# Design review: a minibinder against a cyclic nucleotide-binding domain protein

The starting design was a 64-residue minibinder, modelled against a cyclic nucleotide-binding domain-containing protein from Comamonadaceae.

Target sequence: MLHTDPLEITDLRERAARLLMHAAPLAELQFDEALRVIDAMEPVFVRTGLIVMEEGESDDSDYMALVLEGDVRAESGTGVTGEEVVVSMIGPGSLIGEMGLIDGSPRSATCTALTDLKLATLSRGALMGLIQTHPGTAARLLLAISKGLADRLRESNRRLRTLTQVTRAVQRELNATHAINQRLLENGA

Starting design: GEEARIREIAERYPWQVAFDYVAARARRSPRPPRRGSLSGPERARLRDVDTTAEYYREYLELVR

The predicted pose of the binder on its target:
């Protein structure tokens, strides 16, 4: 009977690289390229219940995070009265904050730790360093990030089209009601 | 000695050792207040993410 080594140490670096490949499944990152990206990142731990990134914050928006362990709740629209709050659940293998990494724009959502989190964070400085030392790897990573952004844009456009359809239907009903009221006022005179 | 063994393990498994250190350090720290109860500058100084990045830099000095 074969026995495993009694000392089991999970190679979190290699696990993180495999998760990064999963986050960008069509980016064609090879395992050695994913390891190279992970080596440019920093480990970050966040206790359950704490905010990782806050919507609208611009002071600390020049990095992105890969979720290695735990679950994140992302909420947008929280600071706008009457706007629908959009909620997403994010788990291991997902990226958050990539828009800020690309252009330093304010955070687009509030990300809260639902559990204790282990994150790998990539700063803009580290990204620029990777562009200099391994431009092919950086290009594939940026292509993966760009695809994710394009997918989010398509979803946002779809939601906007739905809202536009509802608004037009409400406007048509208001116009019909207005026409009826005008006829009643004219006939009542 | 023990320091050399720790550095050898940290060199072999840098992410595991770093995360173990940072997580233990963070759990020993007081939980920060919710961000909504603080001013912008106070929130920036007390964000748990910023504190954990400081612990990682502390770790790097220890294994140097």
């Amino acid at each position: 009977m074969l026995h495993t080594d009694p000392l089991e140490i999970t190679d979190l670096r290699e696990r993180a690289a495999r998760l990064l490949m999963h986050a960008a499944p069509l980016a064609e990152l090879q395992f050695d390229e994913a390891l190279r990206v992970i080596d440019a990142m920093e480990p970050v731990f966040v206790r359950t219940g704490l905010i990782v990134m806050e919507e609208g914050e611009s002071d600390d928006s020049d990095y992105m995070a890969l979720v290695l362990e735990g679950d994140v709740r992302a909420e947008s629209g929280t600071g706008v009265t009457g706007e629908e709050v959009v909620v997403s659940m994010i788990g291991p293998g997902s990226l958050i904050g990539e828009m800020g990494l690309i252009d330093g724009s304010p955070r687009s959502a509030t990300c809260t730790a639902l559990t204790d989190l282990k994150l790998a964070t990539l700063s803009r400085g580290a990204l620029m360093g990777l562009i200099q030392t391994h431009p092919g790897t950086a290009a594939r990573l940026l292509l993966a990030i760009s695809k994710g952004l394009a997918d989010r844009l398509r979803e946002s456009n779809r939601r906007l089209r739905t809202l536009t359809q509802v608004t037009r239907a409400v406007q048509r009903e208001l116009n019909a009601t207005h026409a009826i009221n005008q006829r009643l006022l004219e006939n009542g005179a | 000695g023990e320091e050399a063994r720790i550095r050898e393990i940290a060199e072999r498994y840098p992410w595991q050792v770093a995360f173990d250190y940072v997580a233990a350090r963070a759990r020993r720290s007081p939980r920060p207040p919710r961000r909504g109860s603080l001013s912008g500058p106070e929130r920036a100084r007390l964000r748990d993410v910023d504190t954990t990045a400081e612990y990682y830099r502390e770790y790097l000095e220890l294994v140097r």

The binder's second helix lay across the target's strands. Its Trp15 sat among target Arg13, Ile38, Met41, Glu42, Pro43, Leu68 and Ala120, with binder Phe19 alongside and binder Ala23 and Ala26 against target Phe45. The long loop that followed ran past target Arg47 to Glu57, and the third helix returned to target Glu42 through Phe45.

All structures and outcomes here were predicted by computer, and binding was never measured.

## Round 1: V22R and R27E

In the binder's second helix, Val22 grazed target Phe45, and Arg27 formed a salt bridge with target Asp116. With both replaced, the design ranked worse and was dropped. It could not be placed reliably on the target. Arginine may have suited the aromatic surface poorly, or glutamate may have repelled Asp116.

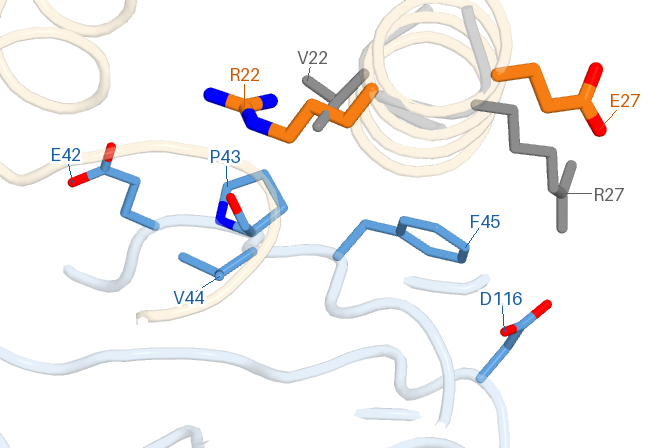
V22R and R27E near target Phe45 and Asp116, with old side chains in gray, new ones in orange and target residues in blue. Each close-up shows one of several predicted models, with close polar atoms joined by dashes; some don't hold up in repeat predictions, and the text doesn't count them.

## Round 2: W15K

Binder Trp15 touched target Ile38, Met41, Pro43, Leu68 and their neighbours. Computed binding went down sharply with lysine, and the starting design stayed. No dependable docking position emerged. A flexible, charged chain probably could not stand in for a broad ring in this largely nonpolar site.

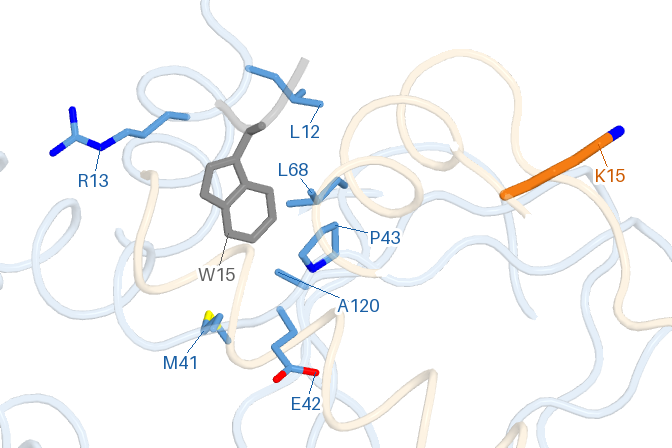
W15K laid onto the earlier pose, among target Arg13, Met41, Pro43 and Leu68.

## Round 3: A26Y

Binder Ala26 rested against target Phe45, and its backbone hydrogen-bonded to target Arg47. Tyrosine reduced predicted binding and was not kept. The variant's placement was uncertain, but a plausible reading is that the helix ran too close to the target here to admit a large ring.

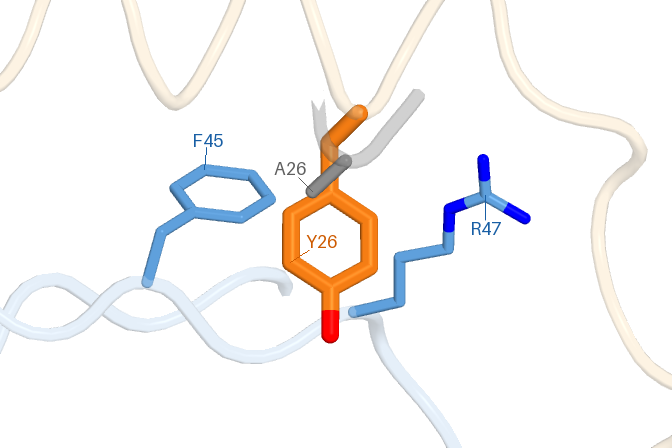
A26Y beside target Phe45 and Arg47.

## Round 4: D50H

Asp50, in the binder's third helix, lay near the like charge of target Asp60. Predicted binding was essentially unchanged with histidine, so aspartate stayed. His50 found no lasting partner, and the binder shifted: its Gln16 reached target Leu12 and its Arg43 paired with target Glu42, while its Thr52 lost contact with target Val44 and a hydrogen bond to target Phase45. The gains and losses may have cancelled.

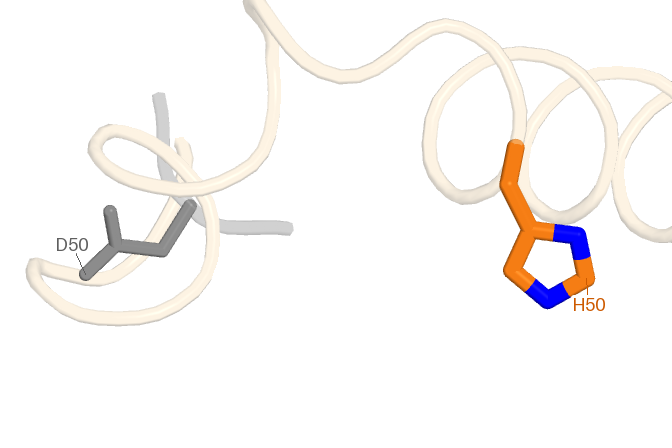
D50H, with the old binder laid onto the new pose.

## Round 5: R27A

Binder Arg27, the partner of target Asp116, was now replaced alone. The variant ranked about the same and was set aside. The salt bridge disappeared, while binder Val22 settled against target Phe45 and binder Arg47 paired with target Glu54. The original bridge seemed dispensable, so its loss alone probably did not explain round 1.

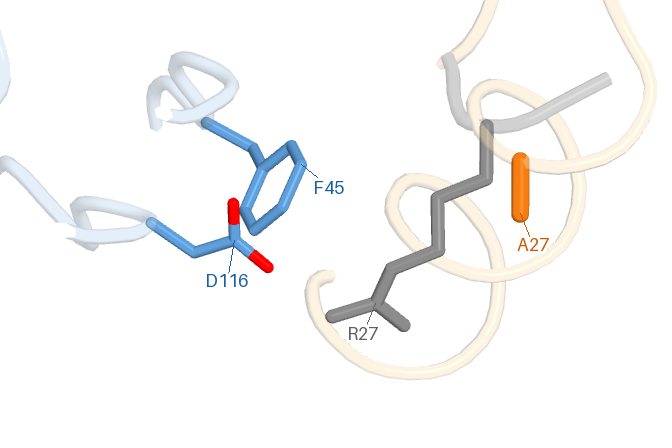
R27A with target Phe45 and Asp116.

## Round 6: L38F

Leu38, in the binder's long loop, had no consistent contact with the target. Predicted affinity was higher with phenylalanine, and this variant became the working design. The ring lay against target Val44, Val52 and Tyr63, apparently reaching a hydrophobic patch that leucine had not held.

The binder also moved. Its Val22 and Glu42 met target Phe45, the latter adding a backbone-to-backbone hydrogen bond, while its Asp48 and Thr52 gave up contacts. Some of the benefit may have come from this rearrangement.

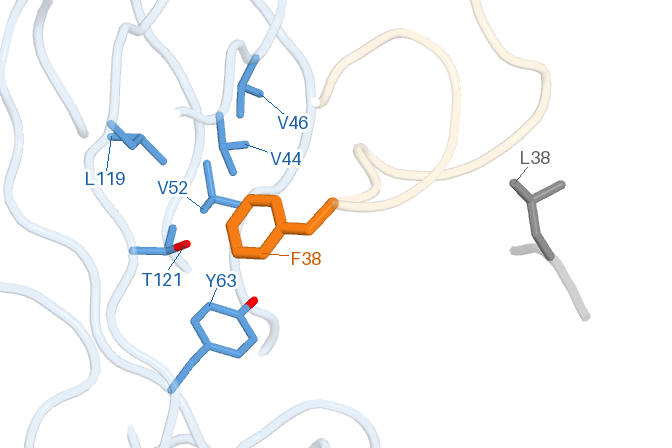
L38F near target Val44, Val52 and Tyr63, with the old binder laid onto the new pose.

## Round 7: R35Y and L46M

In the binder's loop, Arg35 touched target Ile51 and formed a salt bridge with target Glu54, while Leu46 leaned on target Pro43. The pair of replacements ranked worse than the working design and was discarded. Tyr35 kept only Ile51, Met46 had no stable contact, and in the shifted pose binder Phe38 left target Val44. Either replacement could have loosened the loop.

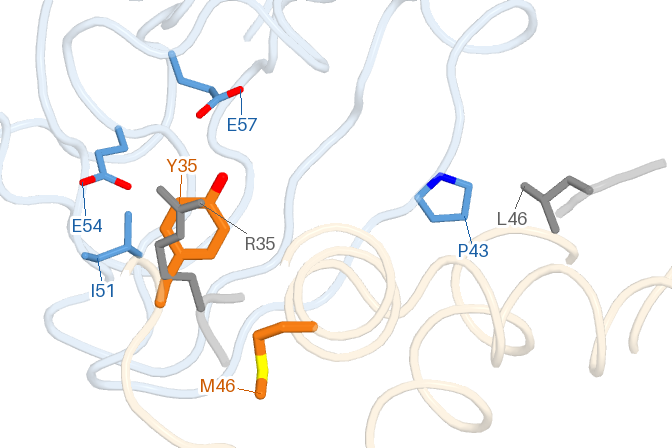
R35Y and L46M with target Pro43, Ile51 and Glu54.

## Round 8: E42G

Binder Glu42 lay against target Phe45, and their backbones shared a hydrogen bond. Computed binding held level with glycine, which was not adopted. The hydrogen bond survived, suggesting that the main chain mattered more here than the side chain.

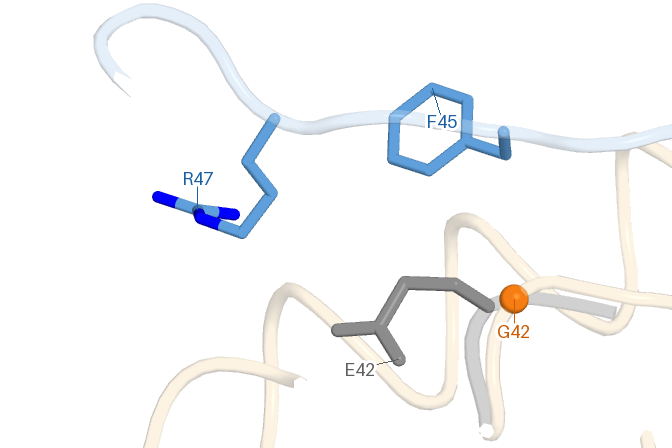
E42G beside target Phe45 and Arg47.

## Round 9: E42N

The same binder glutamate, still against target Phe45, was changed to asparagine. Predicted affinity was about the same, and Glu42 remained. Like glycine, asparagine kept just the backbone hydrogen bond, which supported the idea that this position tolerated quite different side chains.

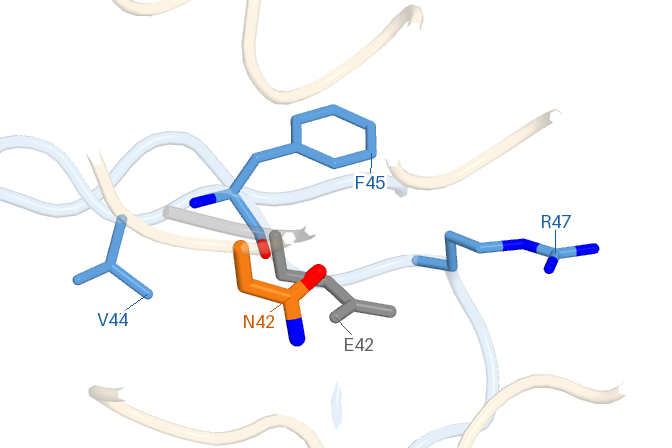
E42N with target Val44, Phe45 and Arg47.

## Round 10: Q16I and R31G

Binder Gln16, in the second helix, contacted target Ile9, and binder Arg31, in the loop, brushed target Arg47 and Leu50. Predicted binding was greatly reduced, and neither replacement was retained. The variant had no trustworthy pose to explain why. Isoleucine may have fitted poorly beside the target's loop, or glycine may have made the binder's loop too flexible.

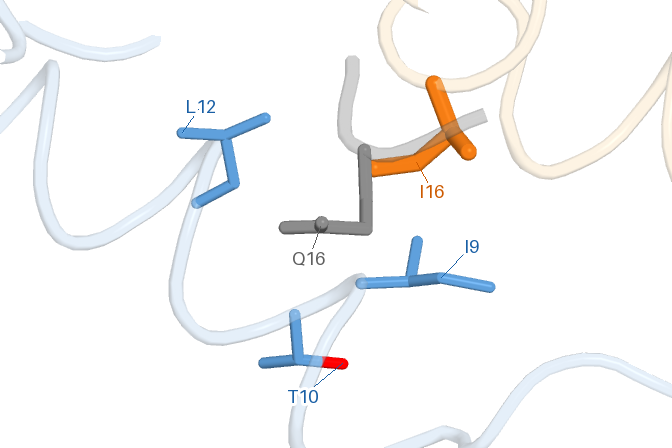
Q16I near target Ile9, Thr10 and Leu12.

## Round 11: V22L

In the working design, binder Val22 touched only target Phe45. Computed binding went up with leucine, which was carried forward alongside L38F. Leu22 spanned target Pro43, Val44 and Phe45, and binder Ala44 gained a backbone-to-backbone hydrogen bond with that proline. The longer nonpolar side chain probably filled the space between helix and strand more completely.

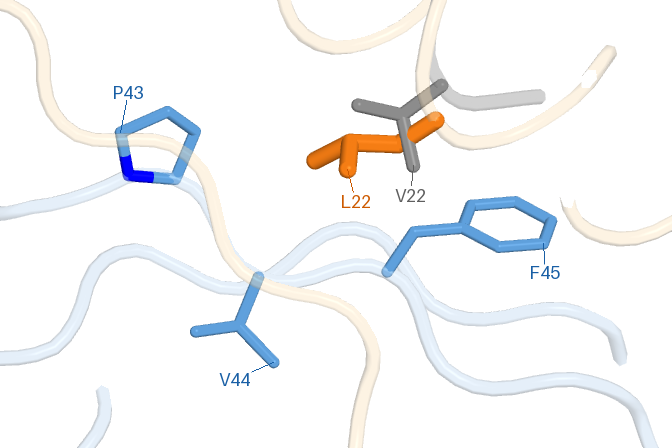
V22L against target Pro43, Val44 and Phe45.

## Round 12: A23Y

The neighbouring binder residue, Ala23, also faced target Phe45. Tyrosine left the ranking about where it was and was not taken up. It kept the same partner, while binder Phe19 gained contact with Phe45 and binder Arg35 with target Ile51. There seemed to be room for a ring here, unlike at position 26, but little use for one.

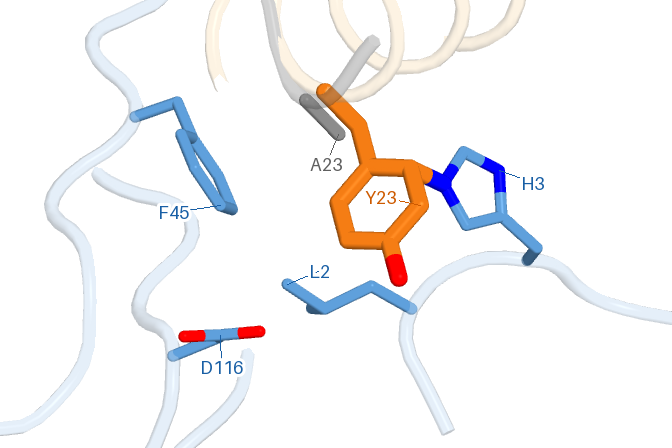
A23Y with target Leu2, His3, Phe45 and Asp116.

## Round 13: R45P

Arg45 in the binder's loop formed a salt bridge with target Glu42. With proline, predicted binding was effectively unchanged, and arginine stayed. Pro45 touched Glu42 without pairing charges, binder Arg31 drew up to target Arg47 and Thr48, and binder Arg43 left target Val44. The bridge may have been worth little, as is common where water competes for charged groups.

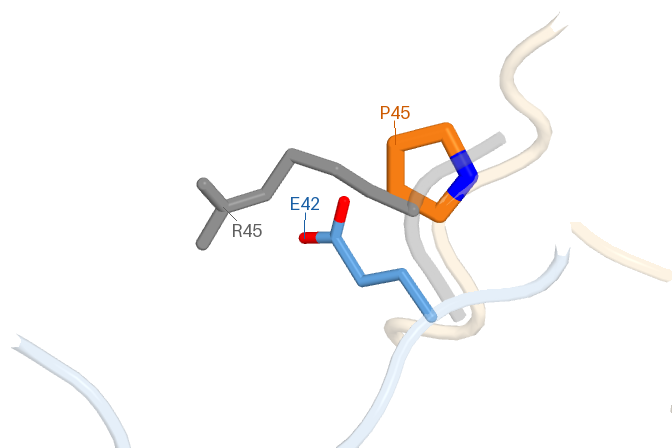
R45P beside target Glu42.

## Round 14: A53V

Ala53, in the binder's third helix, made no persistent contact with the target. The valine variant ranked on a par with the working design and was passed over. Val53 made none either, so the extra bulk probably lay outside the interface.

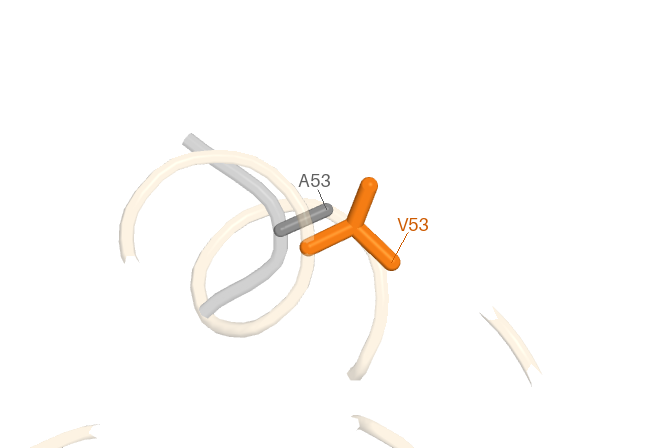
A close view of A53V in the binder.

## Round 15: P33D

Pro33 in the binder's loop sat against target Leu50. Aspartate made no clear difference to computed binding, and proline was retained. Asp33 had no regular partner, but binder Arg31 again approached target Arg47 and hydrogen-bonded to the backbone of target Thr48, perhaps compensating.

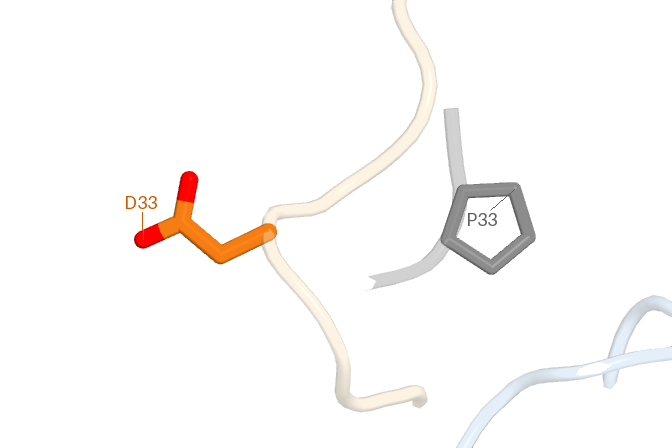
P33D, with the old binder laid onto the new pose.

## Round 16: F19G

Binder Phe19, a helical turn from Trp15, contacted target Pro43, Val44, Leu68 and Lys118. Predicted affinity was far lower with glycine, and the replacement was rejected. Gly19 held none of those contacts, and the binder took a different pose. The ring was probably an anchor, although glycine could also have destabilized the helix.

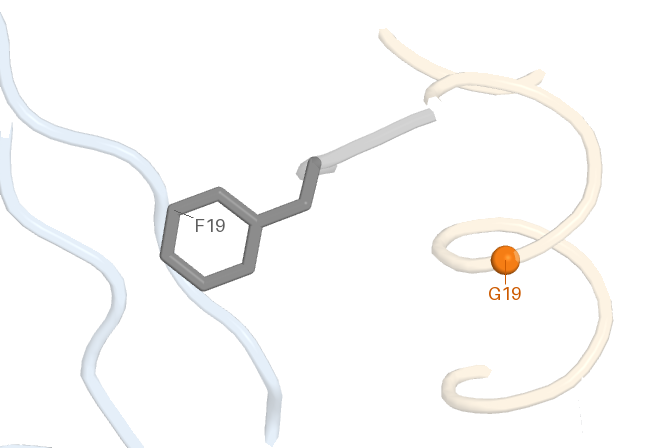
F19G, with the old binder laid onto the new pose.

## Round 17: Q16T and P41L

Binder Gln16 now only skimmed target Met1, Leu2 and Leu12, and Pro41 in the binder's loop had no sustained contact. Together the replacements improved predicted binding, and both were kept.

Thr16 hydrogen-bonded to target Asp11 through both its side chain and its backbone, and also to the backbone of target Leu12. Binder Tyr13, Pro14 and Trp15 gained contacts with Asp11 too. An aspartate suits the exposed backbone NH groups at the start of a helix, and threonine's short reach may have favored that arrangement. Meanwhile, Leu41 covered target Val44 and Val46, plausibly extending the hydrophobic contact near binder Phe38. Neither replacement was tested alone, so the credit could not be divided.

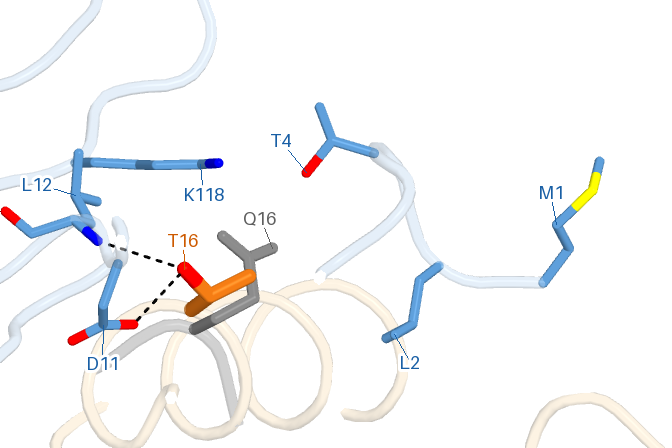
Q16T near target Met1, Leu2, Asp11 and Leu12.

## The final design: Q16T, V22L, L38F and P41L

The best design carried these four replacements. It ranked far better than the start, and its interface was predicted with confidence.

Final sequence: GEEARIREIAERYPWTVAFDYLAARARRSPRPPRRGSFSGLERARLRDVDTTAEYYREYLELVR

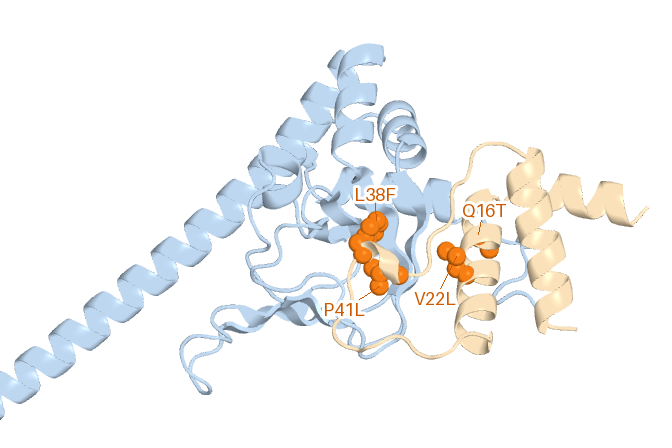
The final complex, with the target in pale blue, the binder in pale orange and the changed side chains as orange spheres.

## What this target wants from a binder

The predictions favored nonpolar cover around target Pro43 to Val46, supplied by both helix and loop. In the binder's helix, that meant large aromatics at Trp15 and Phe19, leucine at position 22 and a small residue at 26. In its loop, they favored Phe38 against target Val44 and Tyr63, with backbone hydrogen bonds from binder positions 42 and 44 to the target strand. A small hydroxyl side chain at binder position 16, facing target Asp11, and leucine at 41 were favored as a pair.

The changes to avoid were removing the ring at binder position 15 or 19 and adding one at 26. V22R with R27E, R35Y with L46M, and especially Q16I with R31G also lowered predicted binding, though the responsible member of each pair was not isolated. Binder positions 23, 27, 33, 42, 45, 50 and 53 tolerated the single replacements tried, even where a salt bridge was lost, so the predictions appeared to value well-fitted hydrophobic side chains above those charge pairs.